A nanobody against a PqqD family protein from Sphingomonas

The target is a PqqD family protein from Sphingomonas sp.

Target sequence: MPLLGRPGTTREGRNRMLALSSRVVRAHEPLSTEVHGETIMMDSQLGRYVNLDGVATAIWRELAEPIDVATLCDRLQARYAGDSETIRRDVLAFAAQLIENGLVRELD

Starting nanobody, numbered sequentially along the chain: QVQLVESGGGLVQPRGSLRLSCAASGFLFFATSMSWYRQAPGKEREMVSTIGALGGITNYSDSVKGRFTISRDNAKNTVYLHMNSLKPEDTAVYYCNANLLGLNPWGQGTQVTVSS

Predicted complex (target, then binder):
């Protein structure tokens, strides 16, 4: 379990940043539904409803099976306008936040 | 519990600039679309701008396009509205809103007044 759940990082936490080669997957399957391309889920670990907007939902769909971050970025680039470097940076940060919140885990 | 706290409003001269902030807590901010709305006296609340979770998709009402810019800082759980070339018709209370399906919480608002 990550020691540090703060926004951004601690000094030690930055040494374990995700890479494009990192493989990630949902940590568990909470009860969820999609409404108009967005996701509502009930996650007992968070103790509240979780809402994912359209782009966040697209990422969540891809995480049903293990996927490396580079492949995830490629799939998003096929759907959304954006420069490749910006997409890579944003997806890495978003995946790290999902891991920090216990929704996603990194595979060895 | 969901909290949204707007700040940065004030009195400004025409063609001036302001930056509004909305500090958010109690939900997964980084995964949630955020919006700015405004309500002028005697008018209904109207959408000003929206921004998606990764900051990629932004939308603006026609009345503010080219003058206002929405942005977000997910590390600080904060959404911003950068307002330039302000006009008297921009005078309103500005509200931050989180799109949480079935629950759309509002902040208390921050007053922007553009004098003539």
């Amino acid at each position: 379990m990550p020691l540090l759940g703060r926004p951004g990082t601690t000094r030690e936490g930055r040494n374990r940043m995700l890479a494009l080669s990192s493989r990630v997957v949902r940590a568990h399957e909470p009860l969820s539904t999609e409404v108009h391309g967005e996701t509502i889920m009930m996650d007992s670990q968070l103790g509240r409803y979780v809402n994912l907007d359209g782009v966040a939902t697209a990422i969540w769909r891809e995480l049903a099976e293990p996927i490396d971050v580079a492949t995830l970025c490629d799939r998003l680039q096929a759907r959304y306008a954006g420069d490749s470097e910006t997409i890579r940076r944003d997806v890495l940060a978003f995946a790290a936040q999902l891991i920090e919140n216990g929704l996603v885990r990194e595979l060895d | 519990q969901v909290q949204l706290v707007e700040s940065g409003g004030g009195l400004v001269q025409p063609r001036g600039s302001l930056r509004l902030s909305c500090a958010a807590s109690g939900f997964l901010f980084f995964a949630t679309s955020m919006s700015w709305y405004r309500q002028a006296p005697g008018k209904e609340r109207e959408m000003v701008s929206t921004i998606g979770a990764l900051g990629g998709i932004t939308n603006y009402s026609d009345s503010v396009k080219g003058r206002f810019t929405i942005s977000r800082d997910n590390a600080k759980n904060t959404v911003y509205l950068h307002m330039n070339s302000l006009k008297p018709e921009d005078t309103a209370v500005y509200y931050c809103n989180a799109n949480l399906l079935g629950l759309n919480p509002w902040g208390q608002g921050t007053q922007v007044t553009v004098s003539s």

All structures and binding outcomes here are computed, not measured.

The first step puts methionine in place of Phe30 in the binder's CDR1 loop and arginine in place of Asn99 in CDR3. Phe30 lies against the target's Phe94, Gln97 and Leu98, while Asn99 hydrogen-bonds to target Glu38. The modelled interaction is about as strong as before, and the starting design is retained. Met30 trades target Leu98 for Ala93, and Arg99 forms a salt bridge with Glu38. The substitutions may each be neutral, or their effects may cancel.

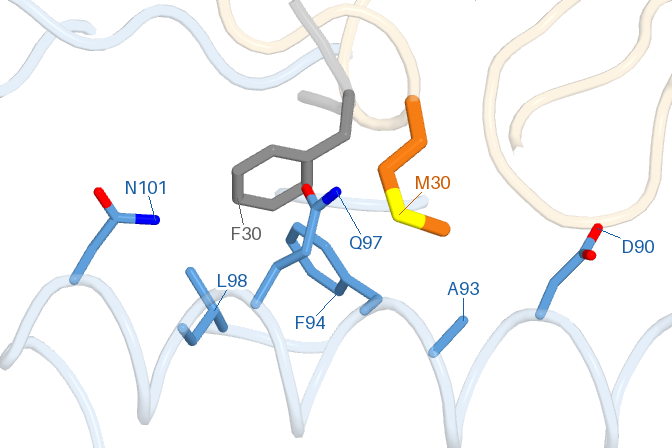
Methionine (orange) in place of binder Phe30 (gray), with target residues in blue, including Ala93, Phe94, Gln97 and Leu98. Here and below, any dashes link polar atoms that lie close in one sampled model; the text counts only contacts that most of the models share.

The second step puts aspartate in place of Gly26 in CDR1 and, in CDR2, tyrosine in place of Ala53 and histidine in place of Leu54. The backbones of Gly26 and Ala53 hydrogen-bond to target Arg48 and Asp53, respectively, and Leu54 rests among the target's helical residues Val55, Ile59, Asp90 and Phe94. The combination is strongly disfavored by the calculation and is dropped. No reliable binding arrangement emerges. A polar histidine may suit this largely nonpolar patch poorly, but any of the three could be responsible.

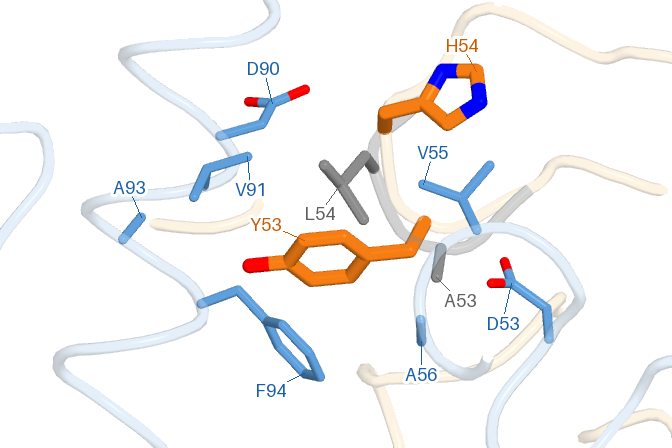
Histidine in place of binder Leu54 and tyrosine in place of Ala53, with target Asp53, Val55, Asp90 and Phe94.

Next comes glutamine in place of Ala31, a CDR1 residue that touches target Phe94 and shares a backbone-to-backbone hydrogen bond with target Asp53. This is predicted to impair binding severely, so alanine stays. The variant cannot be placed with confidence. Where the two backbones come so close, there is probably little room for a long side chain.

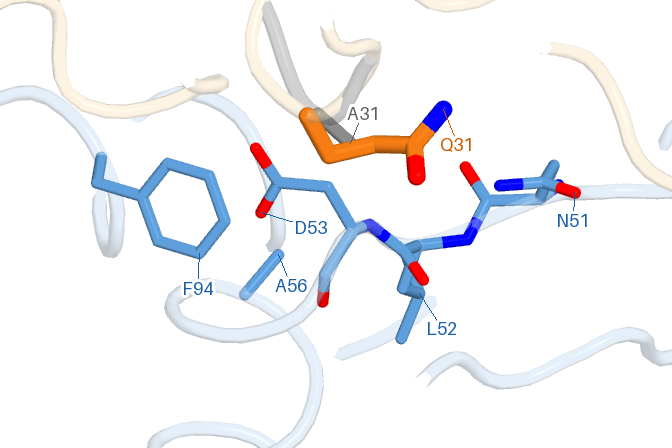
Glutamine in place of binder Ala31, overlaid on the earlier design's pose, with target Leu52, Asp53 and Phe94.

The fourth step tries glutamate in place of Leu54, the binder residue lying against target Val55, Ile59, Asp90 and Phe94. The modelled interaction gets much weaker, and leucine is kept. The new contacts are uncertain, but a carboxylate here would likely have to shed water among nonpolar groups while facing the like charge of Asp90.

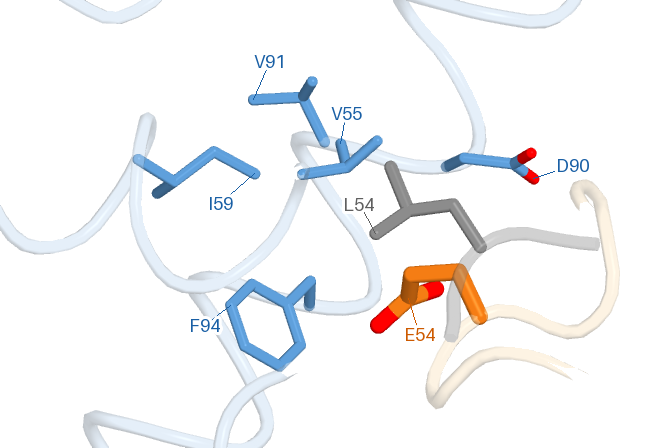
Glutamate in place of binder Leu54, with target Val55, Ile59, Asp90 and Phe94.

The fifth step combines leucine in place of Ala53 with glutamate in place of Leu100 in CDR3. Ala53 bonds through its backbone to target Asp53, and Leu100 only grazes target Asn51. The pair is predicted to destabilize the complex and is not adopted. Without a dependable pose, crowding at position 53 cannot be told apart from the cost of adding negative charge near an already acidic site.

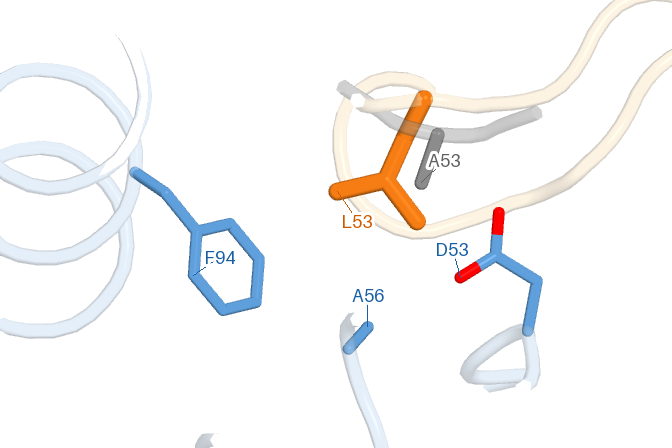
Leucine in place of binder Ala53, with target Asp53, Ala56 and Phe94.

CDR1 then receives tryptophan in place of Phe27 and leucine in place of Phe30. Phe27 has no consistent partner on the target, whereas Phe30 covers the target helix at Phe94, Gln97 and Leu98. The calculation heavily disfavors the pair, and both phenylalanines remain. No trustworthy geometry results. Leucine may cover the helix less well than phenylalanine or the flexible methionine, or tryptophan may distort the loop.

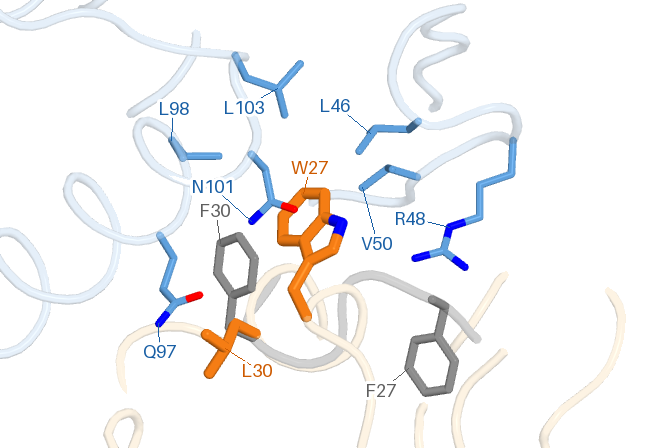
Leucine in place of binder Phe30 and tryptophan in place of Phe27, with target Arg48, Val50, Gln97 and Leu98.

The seventh step puts serine in place of Ala53, whose link to the target is its backbone hydrogen bond to Asp53. The substitution is predicted to improve binding, giving a new best design so far. Ser53 keeps the backbone bond and also reaches the aspartate with its side chain, although binder Leu54 loses touch with target Ile59. The likely advantage is a hydroxyl that donates a hydrogen bond while adding very little bulk.

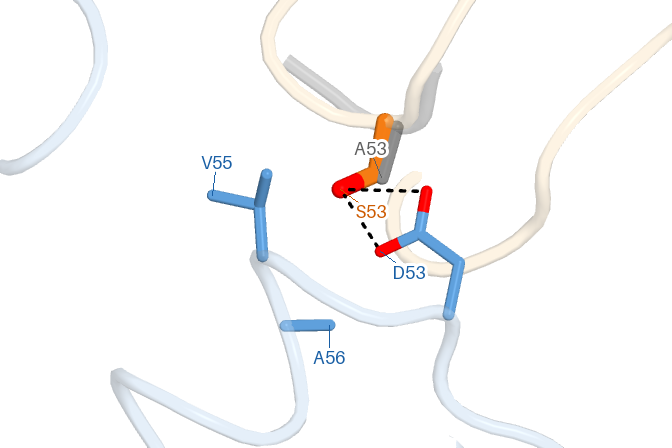
Serine in place of binder Ala53, with target Asp53, Val55 and Ala56.

With Ser53 carried forward, the eighth step introduces leucine in place of Asn99, which in this design only brushes target Asn51. Predicted binding is essentially unchanged, and asparagine stays. Leu99 makes just a glancing contact with target Glu38, suggesting that there is little surface here for a nonpolar side chain to bury.

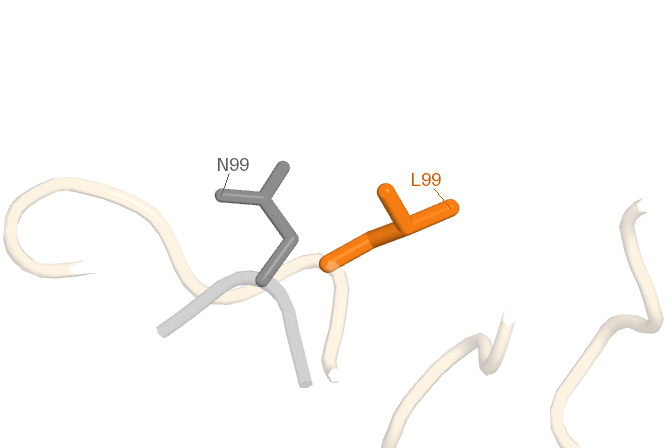
Leucine in place of binder Asn99, with no target residue near enough to be drawn.

The ninth step gives the binder glutamine in place of Ser33, arginine in place of Ser53 and isoleucine in place of Leu54. Both serines hydrogen-bond to target Asp53, and Leu54 meets target Val55, Asp90 and Phe94. Together these substitutions are predicted to destabilize the complex greatly, and none is kept. The pose is unresolved. Arginine can pair with aspartate in principle, but long side chains may not fit where the serines sit. The individual effects cannot be separated.

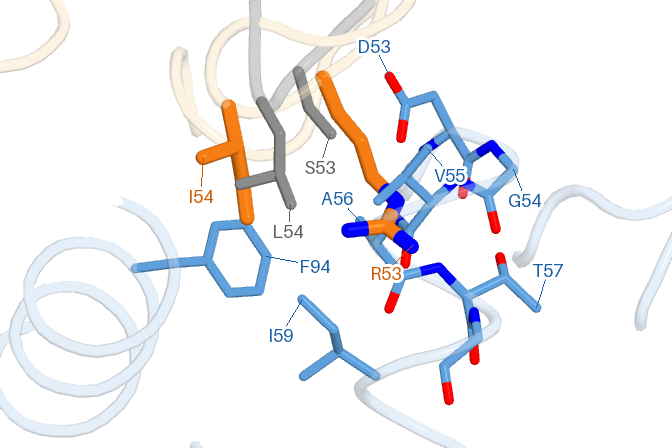
Arginine in place of binder Ser53 and isoleucine in place of Leu54, overlaid on the earlier design's pose, with target Asp53, Val55, Ile59 and Phe94.

The tenth step tries lysine in place of Leu54, again beside target Val55, Asp90 and Phe94. The modelled interaction becomes far weaker, leaving the best design so far unchanged. No convincing pose shows lysine pairing with Asp90. Since glutamate also fares badly, the patch appears to need a nonpolar occupant and to reject either charge.

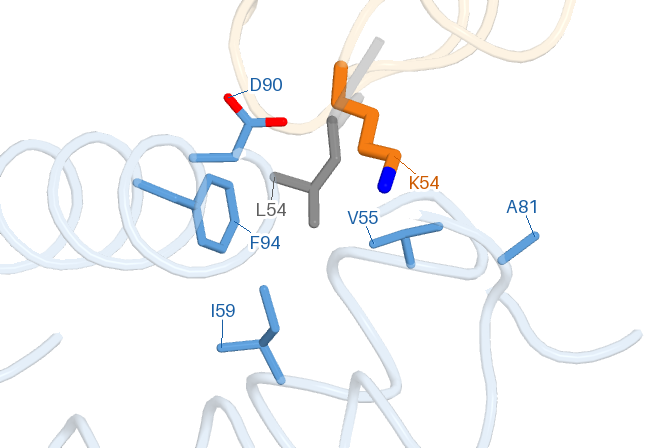
Lysine in place of binder Leu54, with target Val55, Ile59, Asp90 and Phe94.

Tyrosine in place of Ser53 follows, at the binder position whose backbone and side chain both bond to target Asp53. It is strongly disfavored by the calculation, and serine remains. The new contacts cannot be assigned reliably. Tyrosine also has a hydroxyl, but at the far end of a large ring. Size is the probable obstacle, consistent with the earlier combinations containing tyrosine, leucine or arginine here.

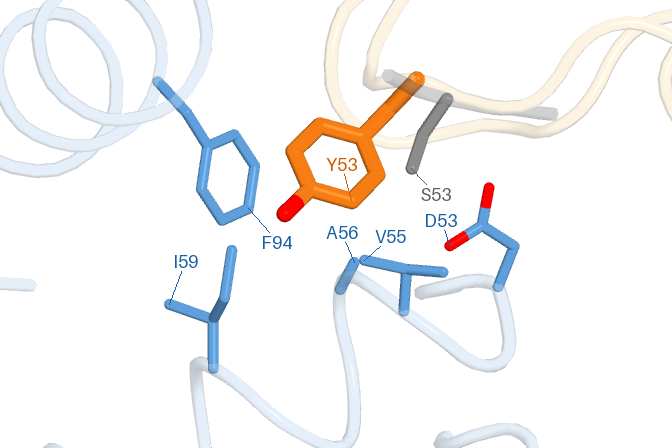
Tyrosine in place of binder Ser53, with target Asp53, Val55, Ala56 and Phe94.

The twelfth step puts lysine in place of Asn99, still in only faint contact with target Asn51. The calculation shows no real preference, so the substitution is set aside. Lys99 lies against target Glu38 and forms a salt bridge, as arginine does. The attraction may do no more than repay the cost of removing water from the charges and ordering a flexible side chain.

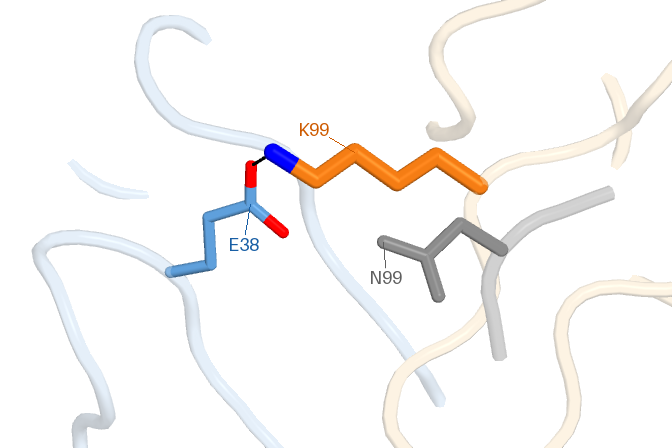
Lysine in place of binder Asn99, with target Glu38.

In the thirteenth step, CDR1 takes serine in place of Leu28, which leans on target Val50 and Asn101. The modelled interaction gets stronger, and Ser28 joins the best design so far. The serine itself only skims target Val50 and Asn51. Elsewhere, binder Phe30 reaches target Asn101 and binder Gly56 gains a backbone hydrogen bond to target Asp90, while binder Leu101 loses its backbone bond to Asn51. The loops may settle differently, but the contacts at position 28 do not explain the gain.

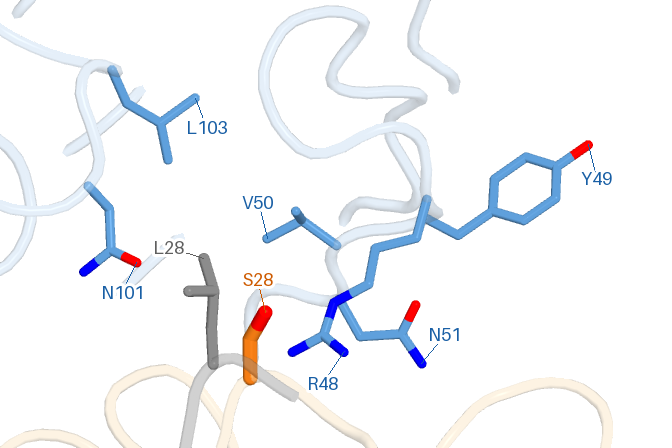
Serine in place of binder Leu28, with target Arg48, Val50, Asn51 and Asn101.

The fourteenth step tries isoleucine in place of Leu54, which now contacts target Val55, Ile59, Asp90 and Phe94. The predicted stability of the complex hardly moves, and leucine is retained. Ile54 keeps those partners and adds target Ala56, while binder Phe30 and Ala31 lose contact with target Asn101 and Phe94, respectively. An aliphatic side chain of the same size seems acceptable, which points to the serine replacements as the likelier trouble in the ninth step.

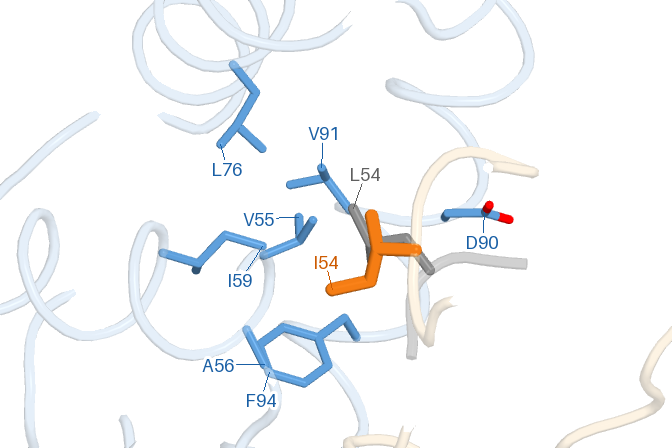
Isoleucine in place of binder Leu54, with target Val55, Ala56, Ile59, Asp90 and Phe94.

Phenylalanine in place of Leu54 comes next, with the leucine in the same surroundings. This is predicted to impair binding greatly and is discarded. Phe54 keeps leucine's partners and also reaches target Val91. However, binder Gly56 and Asn99 lose their hydrogen bonds to target Asp90 and Glu38, and binder Ile57 parts from target Val55. The larger, rigid ring probably fits only by displacing other parts of the interface, so nonpolar character alone seems insufficient.

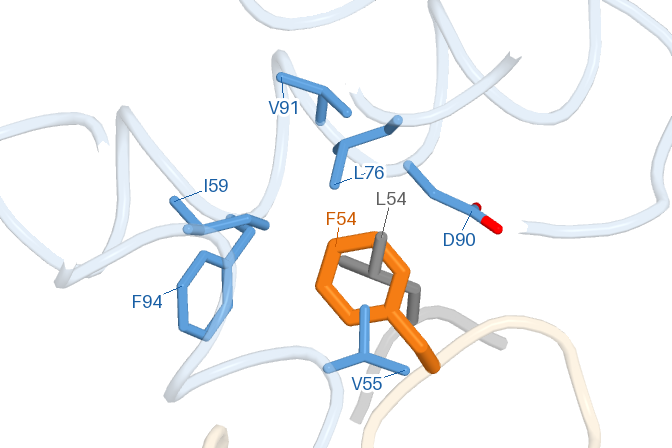
Phenylalanine in place of binder Leu54, with target Val55, Ile59, Asp90, Val91 and Phe94.

The sixteenth step puts leucine in place of Gly55 in CDR2 and leucine in place of Gly102 in CDR3. Gly55 has a backbone hydrogen bond to target Asp90, and Gly102 makes no lasting contact. The pair is predicted to stabilize the complex, and both are carried forward. Leu55 keeps the backbone bond and nestles against target Val55, Tyr80, Ile87 and Asp90, while Leu102 covers Ile40 and Tyr49 on the target's strands. The Gly56, Ile57 and Asn99 contacts lost in the previous step disappear here too, so they are evidently dispensable. Newly buried nonpolar surface probably outweighs them, though neither leucine can be credited alone.

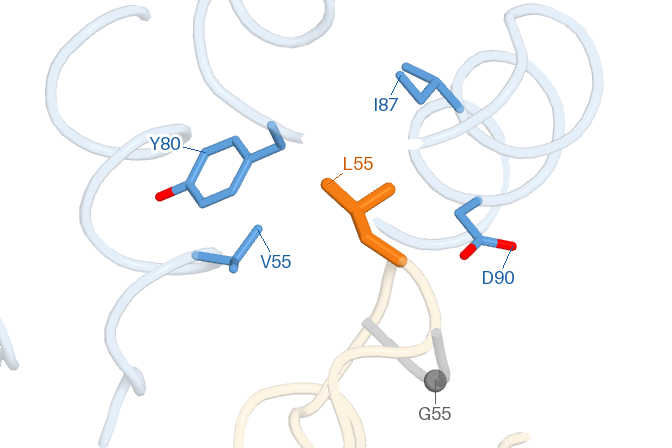
Leucine in place of binder Gly55, with the earlier binder overlaid on the new pose, beside target Val55, Tyr80, Ile87 and Asp90.

The seventeenth step gives the binder leucine in place of Ser28, valine in place of Thr32 and lysine in place of Asn99. At this point Ser28 hydrogen-bonds to the backbone of target Asn51, Thr32 lightly contacts target Asn51 and Asp53, and Asn99 has no regular partner. The combination is favored by the calculation, and all three are kept. Leu28 lies against target Arg48, Val50 and Asn101, Val32 rests on Asn51, and Lys99 forms a salt bridge with target Glu38. Binder Leu101 gains contact with target Val35, while binder Phe30 leaves Asn101. Closer packing along the target's strands may explain the gain, but no substitution is isolated. Earlier, serine is preferred at position 28 and Lys99 alone is neutral, so either Val32 contributes or their value depends on the surrounding design.

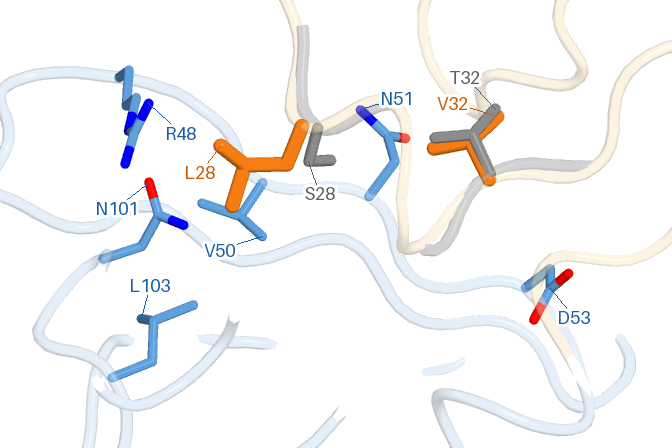
Leucine in place of binder Ser28 and valine in place of Thr32, with target Arg48, Val50, Asn51, Asp53 and Asn101.

This design is the best overall. It is predicted to bind far better than the starting nanobody, and its interface is modelled with confidence. It differs from the start at Val32, Ser53, Leu55, Lys99 and Leu102, position 28 having returned to leucine.

Final sequence: QVQLVESGGGLVQPRGSLRLSCAASGFLFFAVSMSWYRQAPGKEREMVSTIGSLLGITNYSDSVKGRFTISRDNAKNTVYLHMNSLKPEDTAVYYCNAKLLLLNPWGQGTQVTVSS

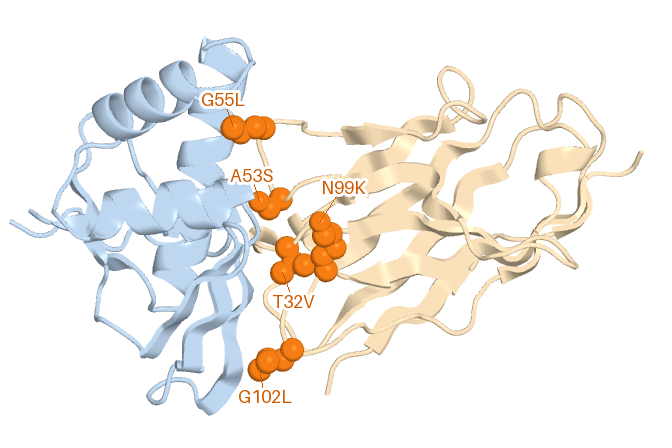
The whole final complex, with the target in pale blue, the binder in pale orange and the side chains that differ from the start as orange spheres.

Against this target, the predictions favor a binder with small residues around target Asp53 and nonpolar side chains on the neighboring helices and strands. Binder Ala31 meets that aspartate backbone to backbone, while Ser33 and Ser53 supply short hydrogen-bonding side chains. On the target's helices, the preference is for leucine or isoleucine at binder position 54, against Val55, Ile59 and Phe94. In the favored design it is accompanied by Phe30, over target Phe94 and Leu98, and by Leu55, reaching target Tyr80 and Ile87.

Along the strands, the favored design uses aliphatic residues: Leu28, Val32 and Leu100 near target Val50 and Asn51, and Leu101 and Leu102 around target Ile40. Position 28 also accepts serine, depending on context. Position 99 is tolerant, and its salt bridge to target Glu38 brings no predicted gain by itself. The calculation argues against long or bulky side chains at binder positions 31 and 53, and against either charge or an aromatic ring at 54. Enlarging Ser33 also looks risky, though that is seen only in combination.